# Tuning an antibody Fv against a MazG nucleotide pyrophosphohydrolase

The target is a MazG nucleotide pyrophosphohydrolase from the bacterial candidate phyla, and the sequence shown may be just one domain of it.

Target sequence: MRNMIKITISGSFRKHLAEVIQIIDKFEKLGVSVLSPKFIKPKNPGAEFVLFEGEDTASPKILEDRHLEIIRQSDALYIVDPDGYVGNSAVMEIGFALALGKPVFSKCQPTEFILSQTGYVKTASVRGVVALLKNAGGR

The binding site lies mostly toward the target's C-terminus, where hydrophobic side chains sit beside a loop with accessible backbone groups and several basic residues. The binder is an antibody Fv, made of heavy (VH) and light (VL) variable domains.

Starting design: VH: EVQLQESGPSLVKPSQTLSLTCSVTGDYHIYLDWNWIRKFPGNKLEYMGYIFLGDLTLYNPSLKSRISITRDTSKNQYYLQLNSVTTEDTATYYCARANNTNIIEYWGQGTTLTVSS VL: DVLMTQTPLSLPVSLGDQASISCRSSQSLDDDDDPNNLEWYLQKPGQSPKLLIYKASNRASGVPDRFSGSGSGTDFTLKISRVEAEDLGVYYCFQWGGDHGTFGAGTKLELK

Predicted starting complex, target first:
């Protein structure tokens, strides 16, 4: 953990890209490596599945498989949900992270019914996440 | 539906380590925050810290060098250890559970611990 | 660290009075990540603290509507429209700064 903290960010790149970019910047300014998304300039803004400049493929399956593998490599998953909206892909990614024992944090309380009722996703500020993950000392 | 109960010694000498246990009955939920708070003589409250999923801990910076919060999920318990106590650590200690938005909803009854020569 | 300044420290009242308690933070709690994460707790004599208000203005479940919270930024207020005997005790504001929380010093609501 004294090595760089690694985080994956999920969210709606269609609805909330500006907020995603702001959150990436906040994490990086605190010395956290955001492993995914790697690219933030969209080719097709507003589309259901946003493609970014720099990606070597347009395949949703390949891109999603990569994102899931990066979640596996990360210390935590952070959900950018400024109005509580969590899309279906992000719900699947949350389930994947939880099955791996990864903590899942969000900007706002999710409005999705099960997430709102269970506590599986912890609302936290960027600073709170970084502080919490820095204290994970392995015991 | 969840109840918390503090236990431990009521008297500790200066320079020793205090150790308290919070026993949880009802739904123990590792995705929620399990907190310690203390109330000093004169009614001042101090937030001490919490433990969360995967043994993640967050501590009040004023206590950071002396505090340890740990858990044993198999026993539905979590613990406070505070090293190198002084008479200024005399307080009533509460364990408490917060929800996933950091709101503290359930408190134990509190246990009074005196630090005295 | 966020300093929480609570006034008054002691508030003598008669039953049926309106009561008002102020809490001021040394930094704005109007954060884009966690706006106005300010709570009010009551500790009645012989009891553990209990949540009254969260996010500055939302009443917790079971809290009578005579309790109301307001404010944003650095200035927050708890009001009791008509004090009842069961309202006596010590009131605390609390903020969560993301990496630790800070309580105000408390306001003792007591009979004149």
């Amino acid at each position: 953990m004294r090595n760089m903290i690694k985080i994956t960010i999920s969210g709606s790149f269609r609805k909330h890209l500006a907020e995603v970019i702001q959150i990436i910047d906040k994490f990086e300014k605190l010395g956290v490596s955001v492993l995914s998304p790697k690219f933030i300039k969209p080719k097709n803004p507003g589309a259901e599945f946003v493609l970014f400049e720099g990606e070597d493929t347009a395949s949703p399956k390949i891109l999603e498989d990569r994102h899931l593998e990066i979640i596996r490599q990360s210390d935590a998953l952070y959900i950018v949900d400024p109005d509580g909206y969590v899309g279906n892909s992000a719900v699947m990614e949350i389930g994947f992270a939880l099955a791996l024992g990864k903590p899942v944090f969000s900007k706002c309380q999710p409005t999705e019914f099960i997430l709102s009722q269970t506590g599986y996703v912890k609302t936290a500020s960027v600073r709170g996440v970084v502080a919490l993950l820095k204290n994970a000392g392995g015991r | 539906e969840v109840q918390l109960q503090e236990s431990g010694p009521s008297l500790v000498k200066p320079s020793q380590t205090l150790s308290l246990t919070c026993s949880v009955t009802g739904d123990y939920h590792i995705y929620l925050d399990w907190n310690w708070i203390r109330k000093f003589p004169g009614n001042k409250l101090e937030y001490m810290g919490y433990i969360f999923l995967g043994d993640l801990t967050l501590y009040n910076p004023s206590l950071k060098s002396r505090i340890s919060i740990t858990r044993d999920t198999s026993k539905n318990q979590y613990y406070l250890q505070l090293n190198s106590v002084t008479t200024e650590d005399t307080a009533t200690y509460y364990c408490a559970r917060a929800n996933n938005t950091n709101i503290i909803e359930y408190w134990g009854q509190g246990t009074t611990l005196t630090v005295s020569s | 660290d966020v300093l929480m300044t609570q006034t008054p420290l002691s508030l003598p009242v008669s039953l049926g009075d309106q009561a008002s308690i102020s809490c001021r933070s040394s930094q704005s709690l109007d954060d884009d990540d966690d706006p106005n994460n300010l709570e009010w707790y009551l500790q009645k004599p012989g009891q553990s603290p209990k949540l009254l208000i969260y996010k500055a203005s939302n009443r917790a479940s079971g809290v009578p509507d005579r309790f109301s919270g307001s404010g944003s930024g650095t200035d927050f207020t708890l009001k009791i429209s008509r004090v009842e005997a069961e309202d006596l005790g010590v009131y605390y504001c609390f903020q969560w700064g993301g990496d630790h929380g800070t309580f105000g010093a408390g306001t003792k609501l007591e009979l004149k």

Numbering is sequential along each chain rather than following an antibody scheme. Binder residues are labelled VH or VL, and unlabelled residues belong to the target. All structures and effects on binding here are computational predictions, not measurements.

At the start, CDR-H2 covers the hydrophobic surface formed by P103, F105, L132 and A136, while CDR-H3 hydrogen-bonds along V121, K122 and T123. In CDR-H1, VH H29 bonds to the T118 backbone, VH Y31 rests against L98 and Y120, and VH D33 forms a salt bridge with K122. In CDR-L1, VL D33 pairs with K26 and K107.

Each design mutates the parent sequence, meaning the best design so far, and is compared with it.

## 1. VH L58M/N100G

In silico, the VH L58M/N100G variant's affinity declines sharply relative to the parent sequence. In the parent, VH L58 in CDR-H2 contacts L132, while VH N100 in CDR-H3 lies against G119 and hydrogen-bonds to the backbone of V121 and T123.

The variant cannot be placed reliably on the target, so its contacts are unknown. Glycine removes the asparagine side chain and may loosen the loop, and methionine is more flexible than leucine. Either mutation could contribute, and both are dropped.

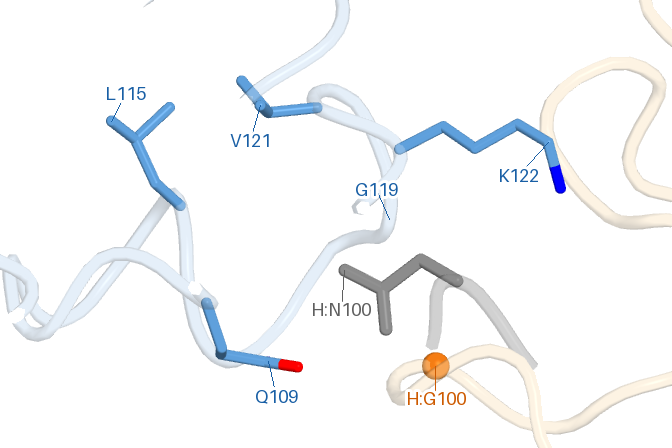
VH N100G, with the variant overlaid on the parent's pose, showing the old side chain in gray, the new residue in orange and target Q109, G119, V121 and K122 in blue. Throughout, dashed lines are the polar contacts of just the one model drawn; the text counts only contacts that most of the models share.

## 2. VH Y31K

With VH Y31K, the binder's predicted affinity for the target falls. The tyrosine in CDR-H1 sits against L98 and Y120. Lysine keeps Y120 and reaches G119 but leaves L98, and VH F52 also loses contact with L132. A flexible, charged chain probably suits this largely nonpolar patch less well than tyrosine does. The parent sequence stands.

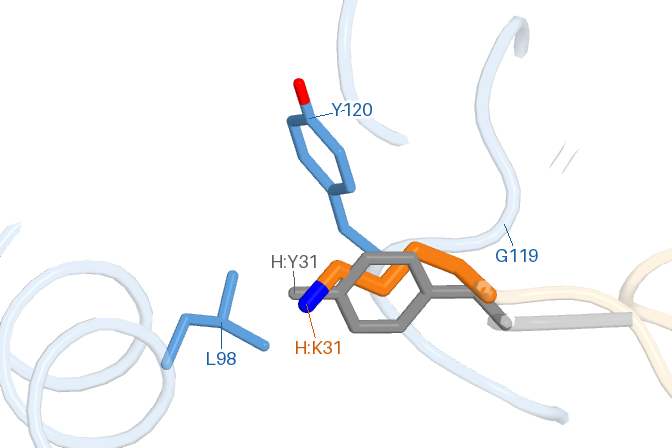
VH Y31K beside target L98, G119 and Y120.

## 3. VH F52Y

When VH F52Y is applied, binding to the target is predicted to strengthen. Both rings lie against F105, K122 and L132, so this CDR-H2 position keeps its packing. The new hydroxyl has no evident hydrogen-bond partner.

The gains appear in CDR-H3, where the VH N100 backbone and VH N102 form additional hydrogen bonds to T123. The benefit may therefore be indirect, through a small shift in how the Fv sits. VH F52Y joins the parent sequence.

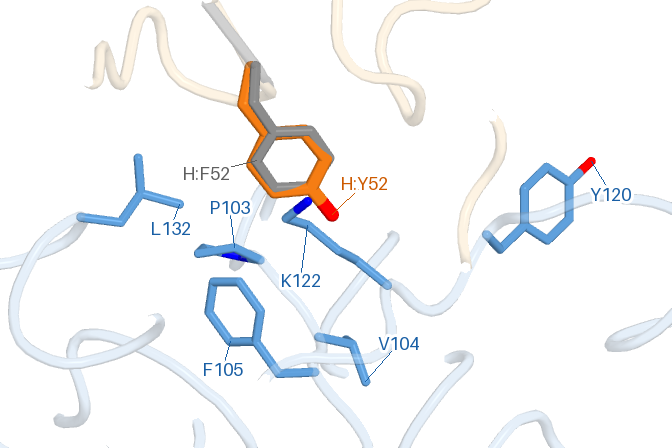
VH F52Y among target P103, F105, Y120, K122 and L132.

## 4. VH T101N

If the binder acquires VH T101N, the complex is expected to be less stable. The threonine in CDR-H3 leans on Q109, whereas asparagine hydrogen-bonds to T123 instead. Its neighbours adjust: VH N100 picks up packing against Q109, and VH N102 loses a hydrogen bond to T123.

The new bond thus seems merely to replace an existing one, and threonine's compact, branched shape may fit the loop better. The mutation is not kept.

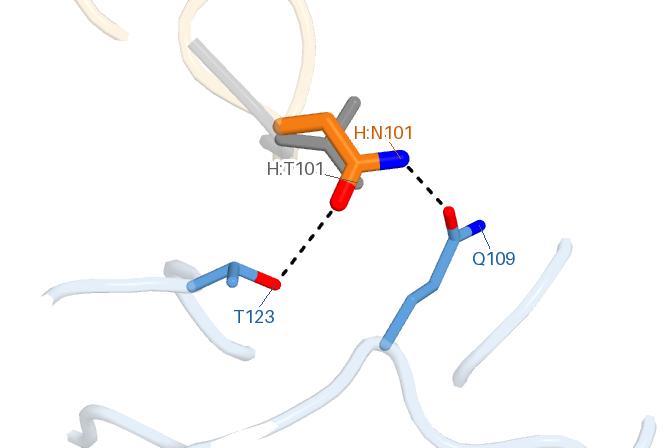
VH T101N with target Q109 and T123.

## 5. VH H29D/L56F

Judged against the parent sequence, VH H29D/L56F confers essentially no change in predicted binding. VH H29 only grazes T118 in this parent, and aspartate instead bonds to the G119 backbone. At VH 56, phenylalanine covers the same residues as leucine: P103, L132, L133 and A136.

Nearby contacts are gained, including a bond from VH N100 to the T118 backbone, while VH N102 loses one to T123. Added contacts need not mean a better interface, and neither mutation is carried forward.

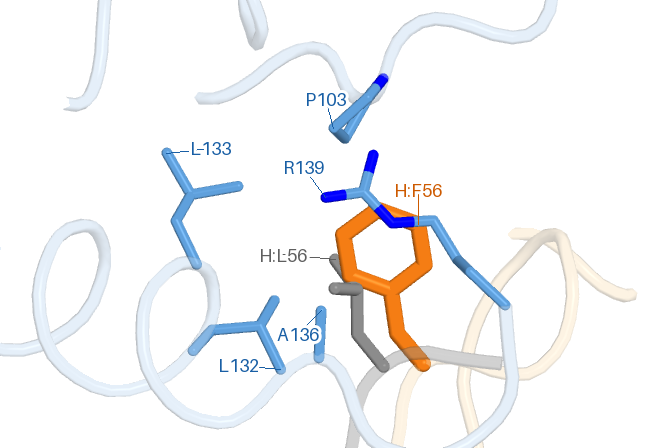
VH L56F against target P103, L132, L133 and A136.

## 6. VL G98S

The computed effect of VL G98S on binding is neutral. This CDR-L3 glycine is at the fringe of the interface, just brushing S125 and G128, and serine brushes only G128. The small side chain appears to fit without finding a useful partner. The parent keeps glycine.

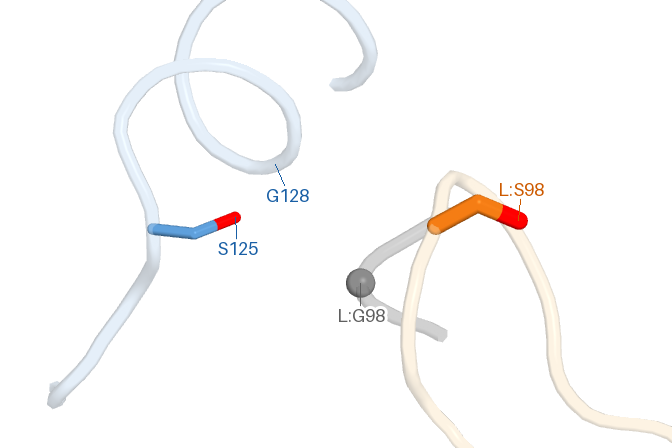
VL G98S near target S125 and G128.

## 7. VH Y50N

The VH Y50N variant's modelled affinity declines relative to the parent sequence. The CDR-H2 tyrosine presses against L132, which the shorter, polar asparagine scarcely reaches. Poorer coverage of that hydrophobic side chain is the likely cost, and tyrosine stays.

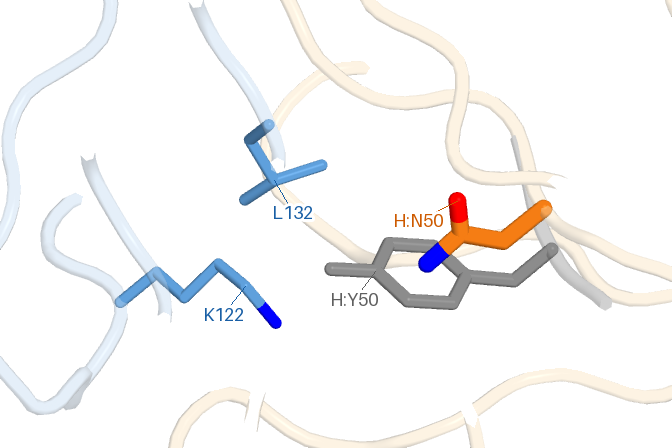
VH Y50N with target K122 and L132.

## 8. VH H29N/G54L

With VH H29N/G54L, the binder's predicted affinity rises. At VH 29, asparagine turns histidine's glancing contact with T118 into a hydrogen bond to that residue's backbone. At VH 54, glycine has only a marginal contact with R139, while leucine settles against P103 and extends the hydrophobic face of CDR-H2. VH Y31 also shifts from L98 toward G119.

Both new interactions are plausible sources of the gain, and this design cannot separate them. The parent sequence now carries VH H29N/F52Y/G54L.

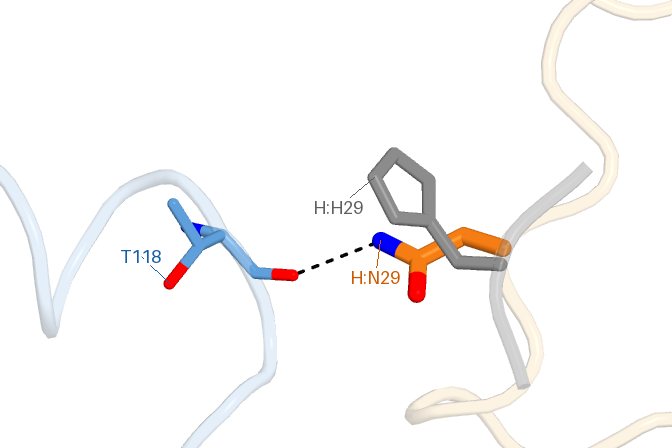
VH H29N beside target T118.

## 9. VH Y31F/VL D99E

When VH Y31F/VL D99E is applied, binding is expected to weaken. At VH 31, removing the hydroxyl leaves the ring on Y120 but trades G119 for L98. At VL 99 in CDR-L3, the longer glutamate rests on A131, which aspartate hardly reaches. These contacts do not reveal which mutation is responsible, and both are dropped.

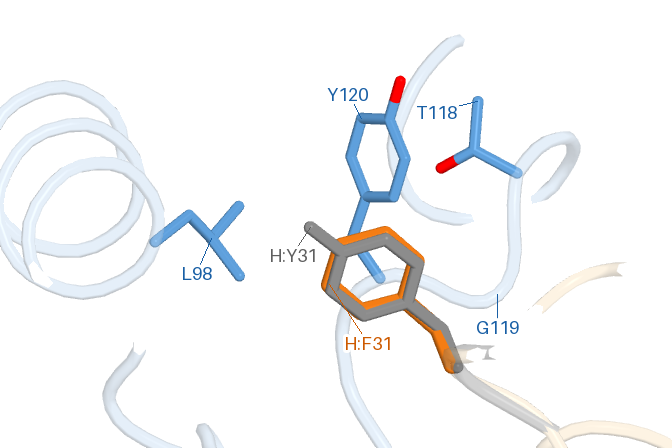
VH Y31F with target L98, T118, G119 and Y120.

## 10. VL N37F/A56V

If the binder acquires VL N37F/A56V, the complex is predicted to be about as stable as before. Neither original residue, in CDR-L1 and CDR-L2 respectively, has a consistent target contact. Phenylalanine just reaches T123, valine remains out of contact, and VL D33 slips off S125. Both positions seem too peripheral for this added bulk to matter, so the parent is unchanged.

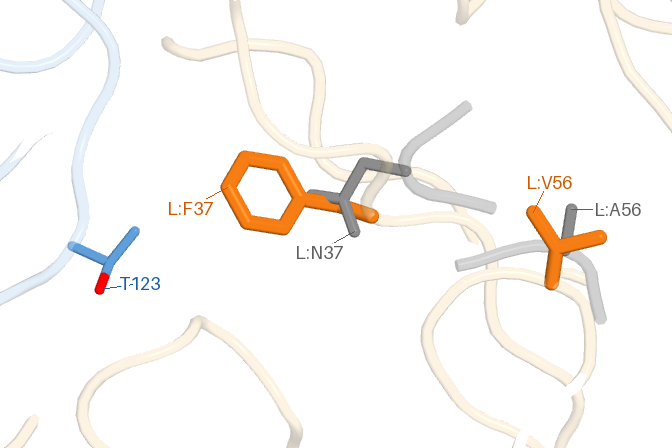
VL N37F/A56V with target T123.

## 11. VH T101S/VL G97L

Judged against the parent sequence, VH T101S/VL G97L confers diminished predicted binding. Serine lacks threonine's methyl group and retains little contact with Q109. In CDR-L3, the VL G97 backbone hydrogen-bonds to R127, and leucine leaves only a faint contact there.

The VH N100 backbone also loses a bond to T123, and VL D33 leaves S125, although VL D99 moves onto A131. Disturbance of either loop could explain the decline. Neither mutation is kept.

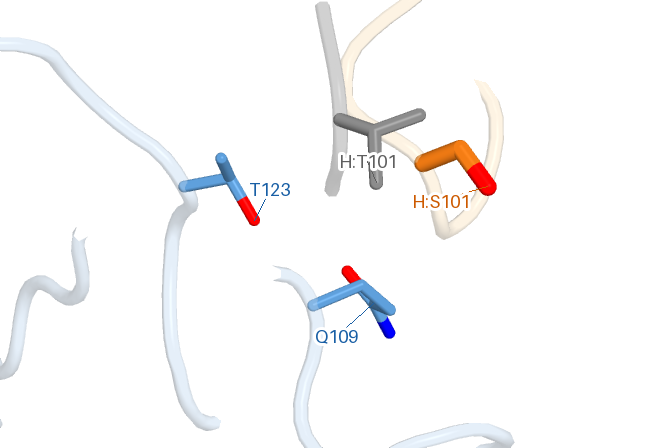
VH T101S beside target Q109 and T123.

## 12. VL D33P/G98I

The modelled effect of VL D33P/G98I on binding is neutral. Proline gives up aspartate's salt bridges to K26 and K107 and lies along T123, A124 and S125. At VL 98, where glycine makes only slight contact, isoleucine rests on R127 and bonds through its backbone to S125. VL D32 also gains contact with S125, while VH N100 loses its hydrogen bond to Q109.

New packing may offset the lost polar interactions. Alternatively, the salt bridges may be worth little, as is common when they are exposed to water. The parent sequence stands.

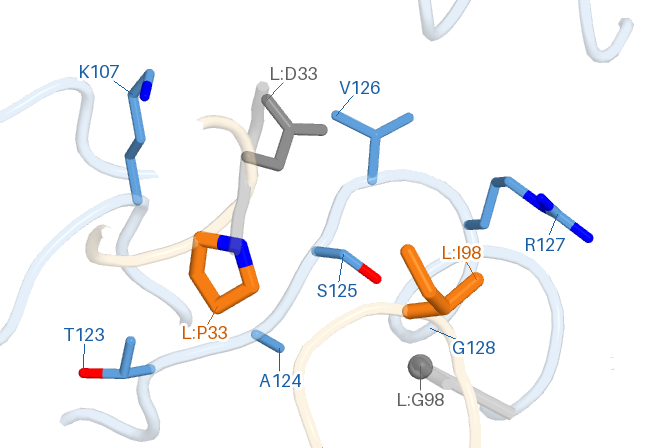
VL D33P/G98I among target K107, T123, A124, S125 and R127.

## 13. VH Y31F/T101N

The VH Y31F/T101N variant's computed affinity declines steeply relative to the parent sequence. The mutated positions keep their partners: G119 and Y120 for VH 31, and Q109 for VH 101. However, VH N100 loses its hydrogen bonds to Q109 and the V121 backbone, and now simply rests against Q109. VH Y50 gains contact with K122.

Each mutation has already appeared in a poorer design. Together they may unsettle the hydrogen bonding of CDR-H3, even though their own contacts look intact. Both are discarded.

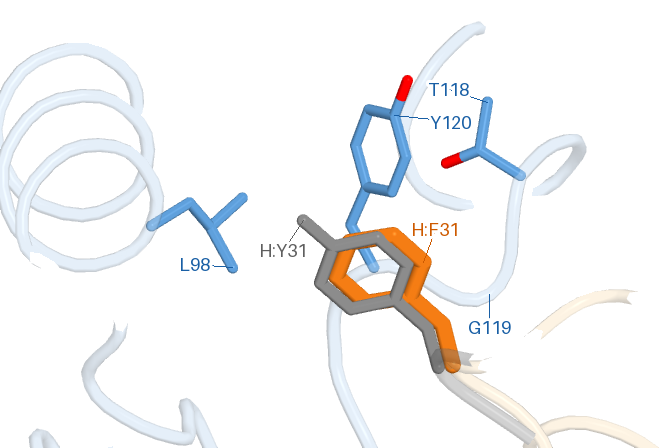
VH Y31F near target L98, T118, G119 and Y120.

## 14. VH Y31W

With VH Y31W, predicted affinity for the target falls. Tryptophan retains tyrosine's contacts with G119 and Y120 and adds L98, so the contacts do not explain the loss. Alongside the lysine and phenylalanine designs, this suggests that tyrosine's particular size and polar tip matter more than aromatic character alone. The parent keeps tyrosine.

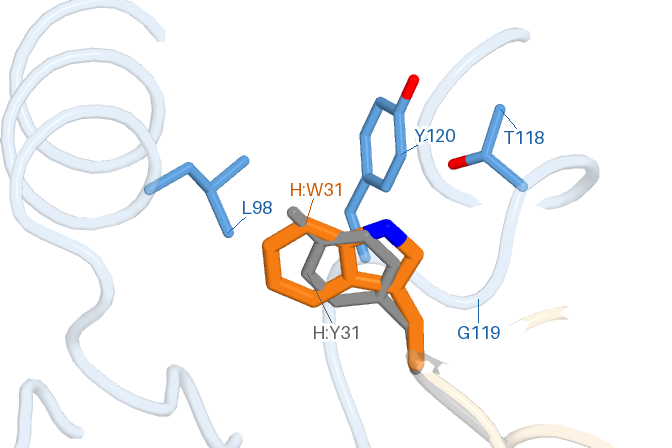
VH Y31W with target L98, T118, G119 and Y120.

## 15. VL D99E

When VL D99E is applied alone, binding is predicted to remain much the same. Where aspartate only skims A131, glutamate lies against it and forms a salt bridge with R127. The cost of ordering and desolvating these flexible side chains may cancel the benefit, and the mutation is not adopted.

Because design 9 has the same parent, this result points to VH Y31F as the likely cause of that decline.

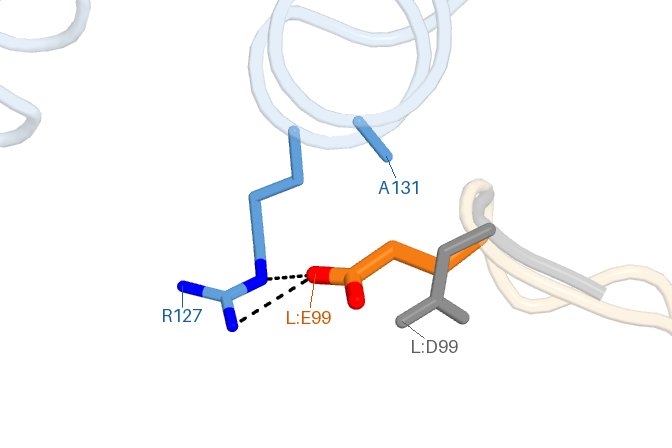
VL D99E beside target R127 and A131.

## 16. VH Y59F/VL G97P

If the binder acquires VH Y59F/VL G97P, the modelled complex is about as stable as before. VH 59 in CDR-H2 has no lasting target contact with either ring. Proline at VL 97 loses the backbone hydrogen bond to R127, and the CDR-L1 contacts rearrange. VL D33 releases K26, K107 and S125, while VL D30 pairs with R127 and VL D32 contacts S125 and bonds to the V126 backbone.

This aspartate-rich loop seems able to meet the basic surface in more than one way. Neither mutation is carried forward.

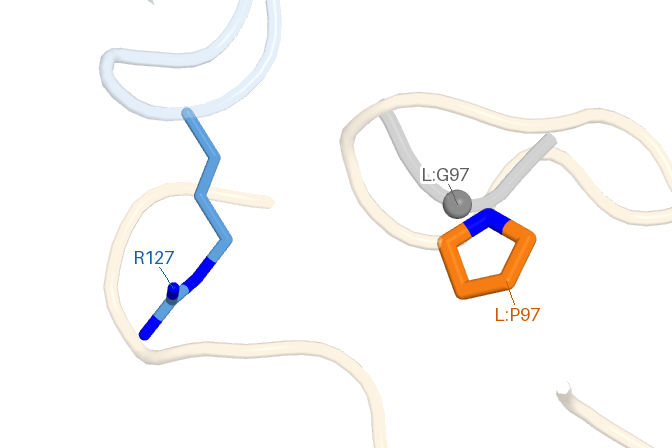
VL G97P with target R127.

## The resulting Fv

The best overall is design 8, carrying VH H29N/F52Y/G54L with VL unchanged. Its predicted binding is far better than that of the starting design, and its interface is modelled with confidence.

Final sequence: VH: EVQLQESGPSLVKPSQTLSLTCSVTGDYNIYLDWNWIRKFPGNKLEYMGYIYLLDLTLYNPSLKSRISITRDTSKNQYYLQLNSVTTEDTATYYCARANNTNIIEYWGQGTTLTVSS VL: DVLMTQTPLSLPVSLGDQASISCRSSQSLDDDDDPNNLEWYLQKPGQSPKLLIYKASNRASGVPDRFSGSGSGTDFTLKISRVEAEDLGVYYCFQWGGDHGTFGAGTKLELK

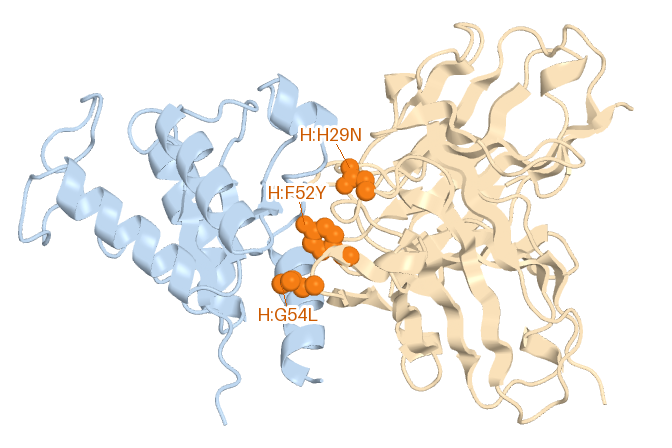
The final complex, with the target in pale blue, the binder in pale orange and the VH H29N/F52Y/G54L side chains as orange spheres.

## What this target wants from a binder

The predictions favor a broad aromatic and aliphatic CDR-H2 face over P103, F105, L132 and A136. Tyrosines at VH 50 and 52 and leucines at VH 53, 54, 56 and 58 provide it. The leucine at VH 54 is supported only in combination with asparagine at VH 29, which bonds to the T118 backbone.

Along the target loop from G119 to T123, they favor a precise, mostly polar fit. VH Y31 lies on G119 and Y120, VH N100 and VH N102 bond to the backbone, and VH T101 rests on nearby Q109. VH D33 supplies a negative charge for K122, although no design tests it.

VL appears more tolerant. Its acidic CDR-L1 complements K26, K107 and R127, but adding or exchanging salt bridges on this side brings no predicted gain.

The predictions argue against replacing tyrosine at VH 31, even with another aromatic, and against putting a small polar residue at VH 50. They also discourage disturbing VH N100 or VH T101, since every design that mutates either, alone or with another mutation, is predicted to bind less well.